Side-chain replacements in a minibinder for a MarR family regulator

The target is a bacterial DNA-binding MarR family transcriptional regulator.

Target sequence: MLRPYDLGATQWYVLHHLAQDGPIPQRDLVRVLEVERATLSAVVAVLVRKGLVEQVPDGIDQRQKRLRMSKAGLKLWNALPDLAAIHRVAFAGMDKAAVAAAIDILKTATERLEKFSEGK

Starting binder sequence: MSEELKKYASRLKNFFKSIIKKSKLSKKEKKKLEKAADKVEKFAKDPEASAFYAYELMFAFEEAAKKTKDPSFGYAFIAALSLHLFALSEYENS

Co-folded model of the target and the binder:
């Protein structure tokens, strides 16, 4: 198993939006995420099957469905690593220019490894 | 949103796929790992998402290195780490 959470990329975006902004009509989420309606519908079906999202009819327009995070979905979302907080702790008090230089060193090392791998 | 991050993610995706293709992983394992590599480019317009998928890819490459004993997955790990930190830096500055 390569990942503890087994989330597809579009699944992650759906959960991210629902965590930040709460329940939303599915039609509006198509617009916000800039995905095709069929693509979002397939992703939502997977999330509902996993028990992470709930899909309920819109009271005004029965063809439109409203999405919300389930209890299990919120629990999974809150268990994901807070990478920004880890980054802030790891580099707390460091000069931003020094952190940027360290990133550039890693990008340079990466470029050297790319060339080495291509050159054999 | 940084065009530099998008270009870097795209370049690294190709590097990851080259390493995966040449490896001794099974066909099923290669396909799964290649799909993971695609996500870092696909979501490069969102630095937080890119950082998350680069982070997940780091662990996948570490596991592949242990399984195959192939040092190329160590190179892929370093590349994924560089993308992870670059994407986080873009996110923190947005």
């Amino acid at each position: 198993m390569l990942r503890p959470y087994d989330l597809g990329a579009t699944q992650w975006y759906v959960l991210h939006h629902l965590a930040q902004d709460g329940p939303i009509p599915q039609r509006d989420l198509v617009r916000v995420l800039e995905v095709e309606r069929a693509t979002l519908s397939a992703v939502v079906a997977v999330l509902v099957r996993k028990g992470l999202v709930e899909q309920v009819p819109d009271g005004i327009d029965q063809r439109q469905k409203r999405l919300r995070m389930s209890k299990a979905g919120l629990k999974l979302w809150n268990a994901l690593p807070d990478l920004a907080a880890i980054h802030r702790v790891a580099f707390a008090g460091m000069d931003k220019a020094a952190v940027a230089a360290a990133i550039d060193i890693l990008k340079t090392a990466t470029e050297r490894l790319e060339k080495f791998s291509e050159g054999k | 949103m940084s065009e530099e991050l998008k270009k870097y993610a795209s370049r690294l995706k190709n590097f990851f796929k080259s390493i995966i293709k040449k490896s001794k992983l099974s066909k099923k394992e290669k396909k799964k790992l290649e799909k993971a590599a695609d996500k870092v480019e696909k979501f490069a317009k969102d630095p937080e998402a890119s950082a998350f998928y680069a982070y997940e890819l780091m662990f996948a490459f570490e596991e592949a290195a242990k399984k195959t004993k192939d040092p190329s997955f160590g190179y892929a790990f370093i590349a994924a780490l560089s993308l992870h930190l670059f994407a986080l830096s873009e996110y923190e500055n947005s």

Every structure and binding outcome here comes from computation, not experiment.

1. The first variant makes F52->Y and Y55->D in binder helix 3, where F52 lies against target W12, L80 and L83, and Y55 against P81 and L83. The predicted affinity exceeds that of the starting design, and both replacements are kept. The binder shifts: Y52 meets target M1, L2, W12 and L83, and D55 hydrogen-bonds to the M1 backbone. Binder K42, Y53 and E56 also gain hydrogen bonds, so the benefit may come from the new seating as a whole.

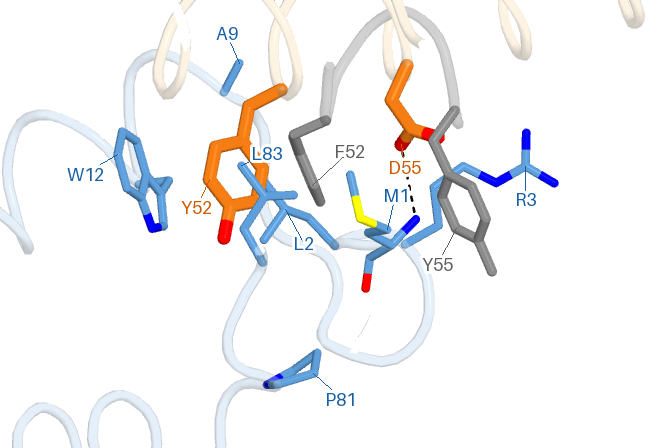
F52->Y and Y55->D near target M1, L2, W12 and L83, with old side chains gray, new ones orange and target residues blue. The close-ups each come from a single predicted structure, whose polar contacts are dashed; the text counts only contacts that most of the models share.

2. Next come R11->L, A51->R and Y53->I. R11 forms a salt bridge with target E114, A51 grazes M1 and L83, and Y53 contacts A9 and hydrogen-bonds to T10. This variant is predicted to be a far weaker binder than the best design so far, with no reliable placement. Removing polar anchors and crowding arginine into a nonpolar spot are both plausible causes.

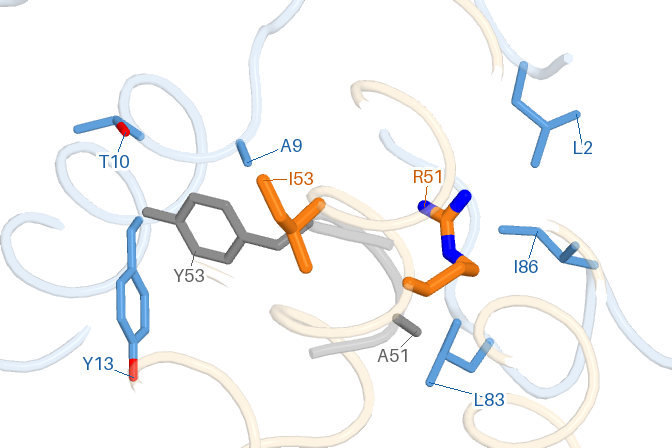
Y53->I and A51->R with target A9, T10 and L83.

3. K42->R, S82->G and F86->L alter a hydrogen bond to the target E34 backbone, another to T110, and a contact with K107, respectively. Introduce them and you get essentially no shift in predicted binding, so they are not adopted. R42 keeps the backbone bond, G82 cannot bond to T110, and L86 meets I103 instead. Losses and gains may cancel.

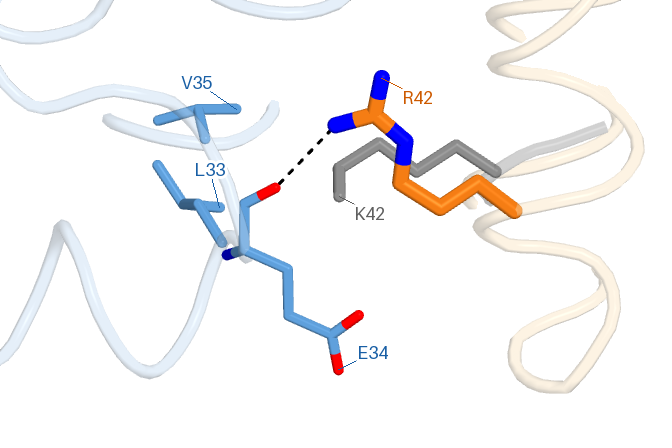
K42->R beside target L33, E34 and V35.

4. K45->R changes the loop residue paired with target E34, and Y52->D changes the ring among target M1, L2, W12 and L83. Once these are introduced, the binder is predicted to be much weaker, and its position becomes uncertain. Arginine retains the charge, so I suspect D52, which would put a carboxylate in a hydrophobic patch.

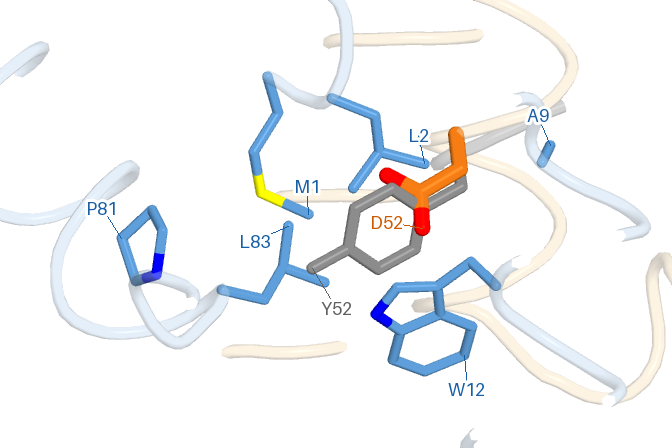
Y52->D among target M1, L2, W12 and L83.

5. K69->G affects a loop residue with no lasting target contact, and E92->A a helix 4 residue resting against target H87. The computed affinity exceeds that of the best design so far, and both are carried forward. A92 still touches H87 and G69 stays clear, so the contacts do not explain the gain.

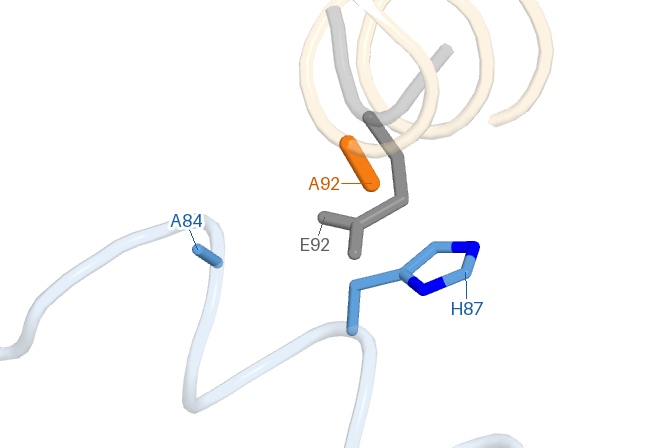
E92->A near target A84 and H87.

6. This variant combines F43->E, F59->Y and A79->T. F43 sits against target Y13, F59 against R3, and A79 just reaches T110. It is modelled as a far weaker binder. E43 hydrogen-bonds to Y13, Y59 stays on R3 and T79 contacts T110 more fully, but binder K45 loses its bridge to E34 and binder D46 its bond to Y13. An acid at 43 may disturb this corner, although it is not tested alone.

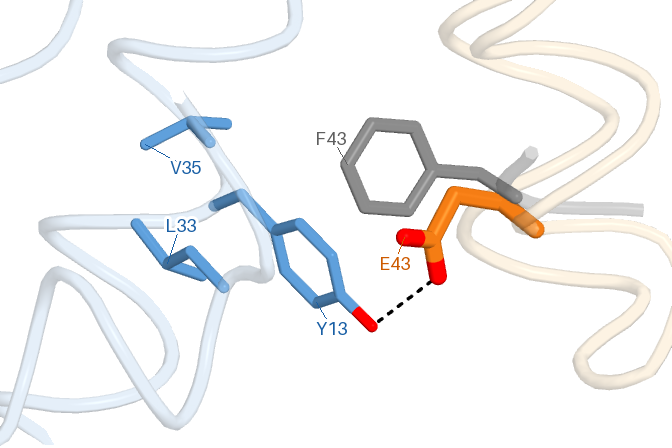
F43->E with target Y13, L33 and V35.

7. Y52->K and D55->F replace the ring beside target W12 and L83 and the acid bonded to the target M1 backbone. What you get is a steep decline in predicted binding. No dependable complex emerges. Lysine probably suits the hydrophobic patch no better than aspartate, and phenylalanine cannot make the bond to M1.

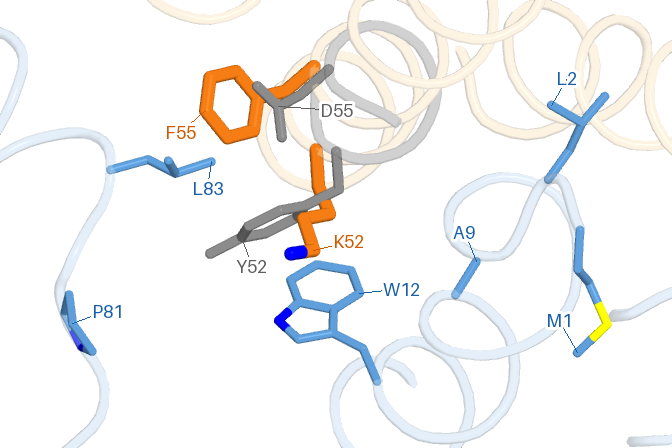
Y52->K and D55->F around target M1, L2, W12 and L83.

8. A51->L enlarges a residue that lightly touches target M1 and L83, while F59->M replaces the ring against target R3. With these in place, the binder is predicted to become weaker. L51 engages M1 and L83 and M59 retains R3, but binder D55 loses its packing with M1 and L88 with L83. The leucine may displace its neighbours' contacts.

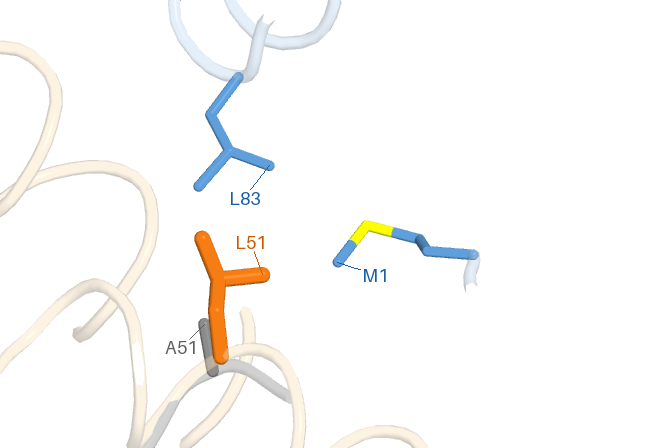
A51->L with target M1 and L83.

9. The replacements are E48->I, S89->G and A92->F. E48 lies along target W12, S89 brushes H87 and I103, and A92 touches H87. The predicted affinity trails that of the best design so far. I48 keeps W12, but G89 makes no stable contact and F92 leaves H87, only skimming R88. The end of helix 4 seems to lose its hold, perhaps also because glycine favors helices poorly.

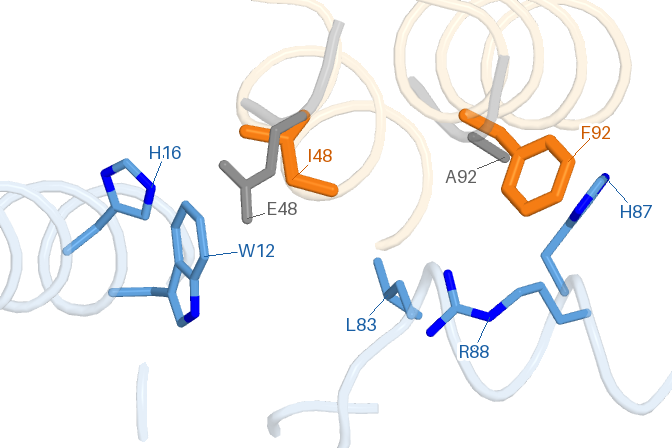
E48->I and A92->F with target W12, H87 and R88.

10. Here we have E56->Q, F59->W and L88->I. E56 hydrogen-bonds to the target A9 backbone, F59 contacts R3, and L88 rests on L83 and H87. The variant is expected to bind far more weakly and cannot be placed with confidence. The lost charge, larger ring and altered branching could each matter, and there are no contacts to distinguish them.

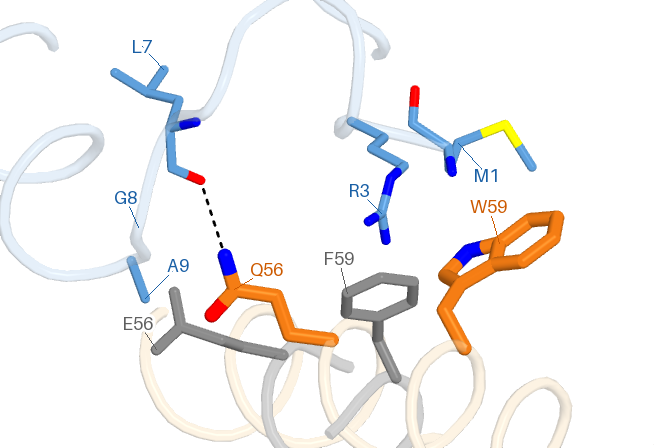
E56->Q and F59->W near target R3, G8 and A9.

11. K42->R returns with E56->S, changing the residues bonded to the backbones of target E34 and A9, respectively. Introduce the pair and predicted binding falls sharply. R42 only grazes L33, E34 and V35, S56 has no persistent contact, and binder Y53 loses its packing with T10. Since R42 was tolerated in variant 3, the likelier cause is that serine is too short to reach A9.

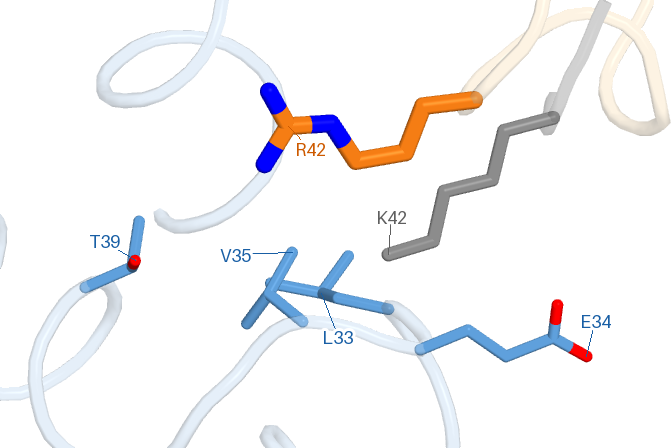
K42->R near target L33, E34, V35 and T39.

12. Y8->H, E48->D and Y52->S shrink residues touching, in turn, target K107, W12, and the patch of M1, L2, W12 and L83. The binder becomes much weaker in the prediction, with no settled position. Every variant lacking an aromatic residue at 52 has behaved this way, which suggests the ring matters, though each carries other replacements.

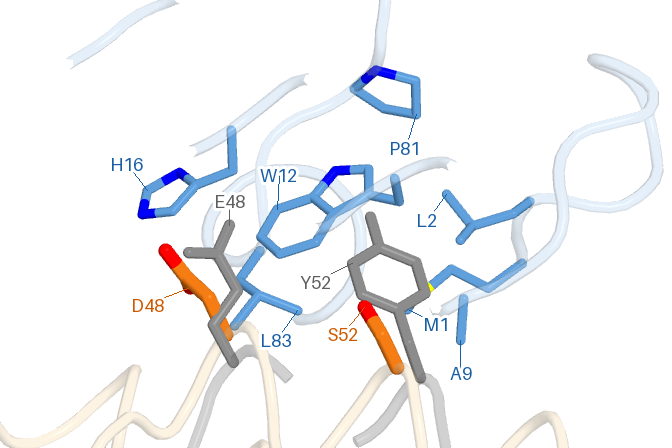
Y52->S and E48->D with target M1, L2, W12 and L83.

13. F43->L, H84->Y and F86->W change residues against target Y13, M1 and K107, respectively. The modelled affinity exceeds that of the best design so far, and all three are retained. L43 stays on Y13, Y84 only brushes M1 and I86, and W86 spans I103 and K107. Binder L81 gains contact with L106, and S89 a hydrogen bond to H87. Better seating of helix 4 is a plausible explanation, but no single replacement can take the credit.

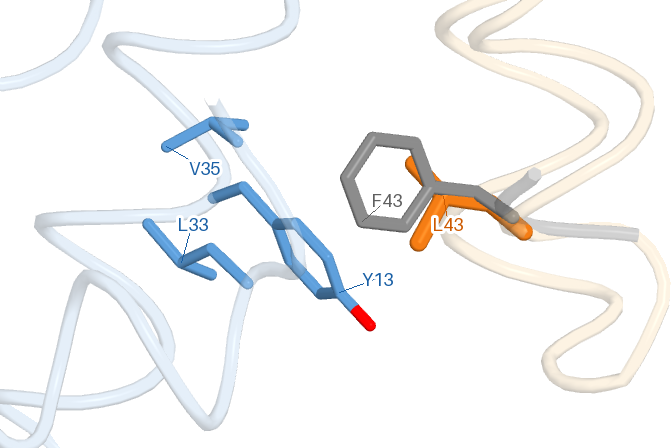
F43->L with target Y13, L33 and V35.

14. Now come D46->L, L85->V and S89->N. D46, in a loop, hydrogen-bonds to target Y13, L85 loosely touches F91, I103 and L106, and S89 hydrogen-bonds to H87. This variant is predicted to be a stronger binder and becomes the best design so far. L46 leans on H16, and the binder's L43 backbone now bonds to Y13. V85 fits against I103 and L106, while N89 keeps the H87 bond and adds packing with H87 and I103. The compact valine may let the helix settle closer.

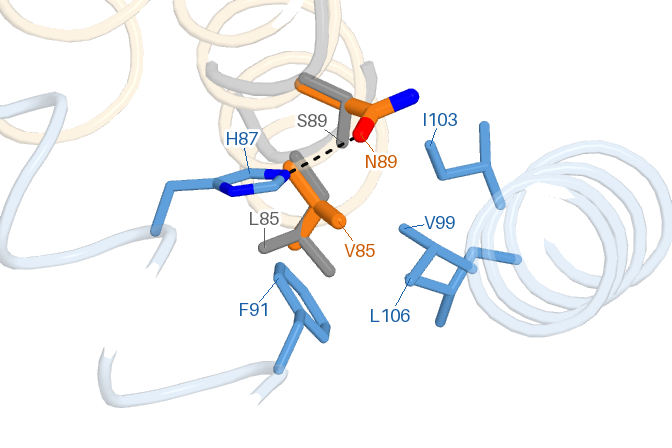
S89->N and L85->V with target H87, F91, I103 and L106.

15. L12->K changes a helix 1 residue just reaching target T110 and E114, and Y75->F removes the hydroxyl from a ring against target L113 and F116. The result is a decline in predicted binding. F75 keeps its partners and adds S117. K12 contacts T110 and bridges to E114, but binder R11 loses its own bridge and S82 its bond to T110. The lysine appears to compete for partners already satisfied.

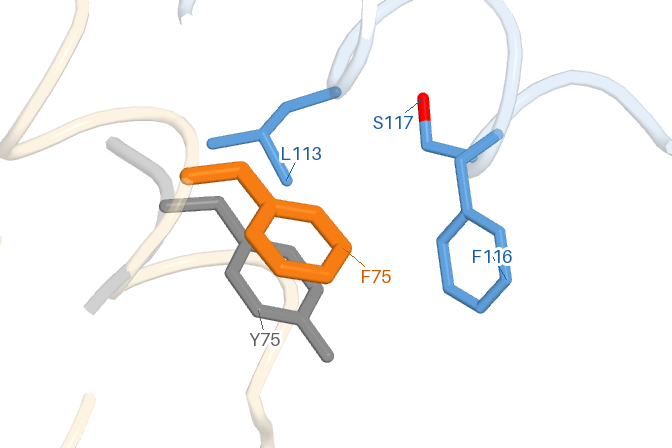
Y75->F with target L113, F116 and S117.

16. L46->D and V85->L restore the original residues where leucine meets target H16 and valine meets target I103 and L106. Once they are introduced, the binder is computed to be weaker. D46 regains the Y13 bond at the apparent expense of binder L43's backbone, and L85 again makes only glancing contacts. Since N89 remains, the L46 and V85 pair evidently contributes, though their shares are unresolved.

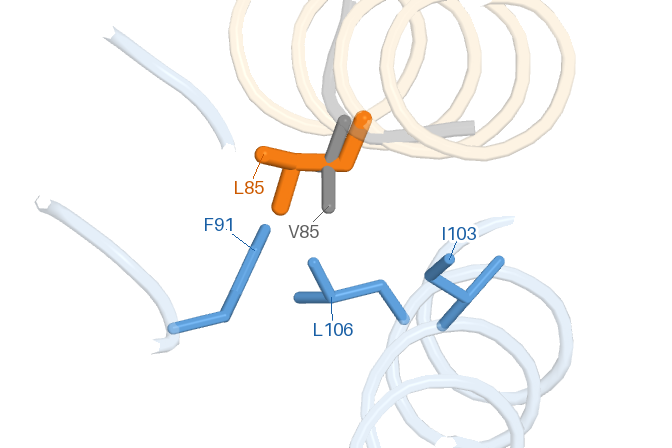
V85->L with target F91, I103 and L106.

The best design overall is variant 14, predicted to bind far better than the start, with a confidently modelled interface. It carries F43->L, D46->L, F52->Y, Y55->D, K69->G, H84->Y, L85->V, F86->W, S89->N and E92->A.

Final binder sequence: MSEELKKYASRLKNFFKSIIKKSKLSKKEKKKLEKAADKVEKLAKLPEASAYYADELMFAFEEAAKKTGDPSFGYAFIAALSLYVWALNEYANS

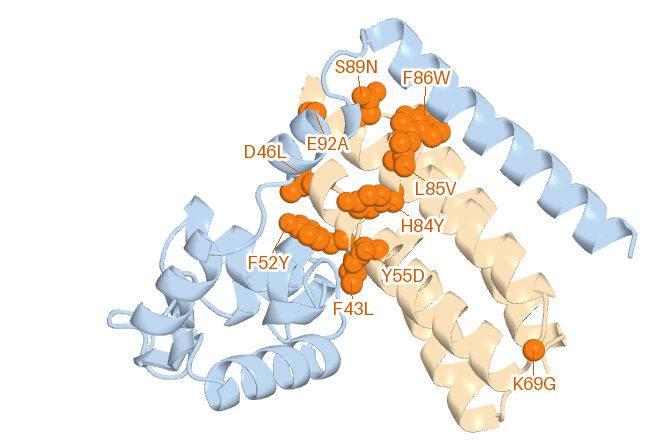
The final complex, with the target pale blue, the binder pale orange and side chains differing from the start as orange spheres.

On binder helix 3, the predictions favor an aromatic residue at 52 against target M1, L2, W12 and L83, flanked by hydrogen bonds from Y53 to T10 and from D55 and E56 to the target backbone. Nearby, they favor leucines at 43 and 46 by target Y13 and H16, with K45 paired to target E34.

On helix 4, they favor compact valine at 85 and broad tryptophan at 86 around target I103, with asparagine at 89 and alanine at 92 against target H87. Binder Y75 and L88 supply further hydrophobic contact, and R11 on helix 1 pairs with target E114.

The predictions argue against charged or small residues at 52, a short side chain at 56, extra bulk at 51 or 92, an acid at 43, and a lysine at 12 competing with R11. These preferences are inferences, since every variant changes more than one position.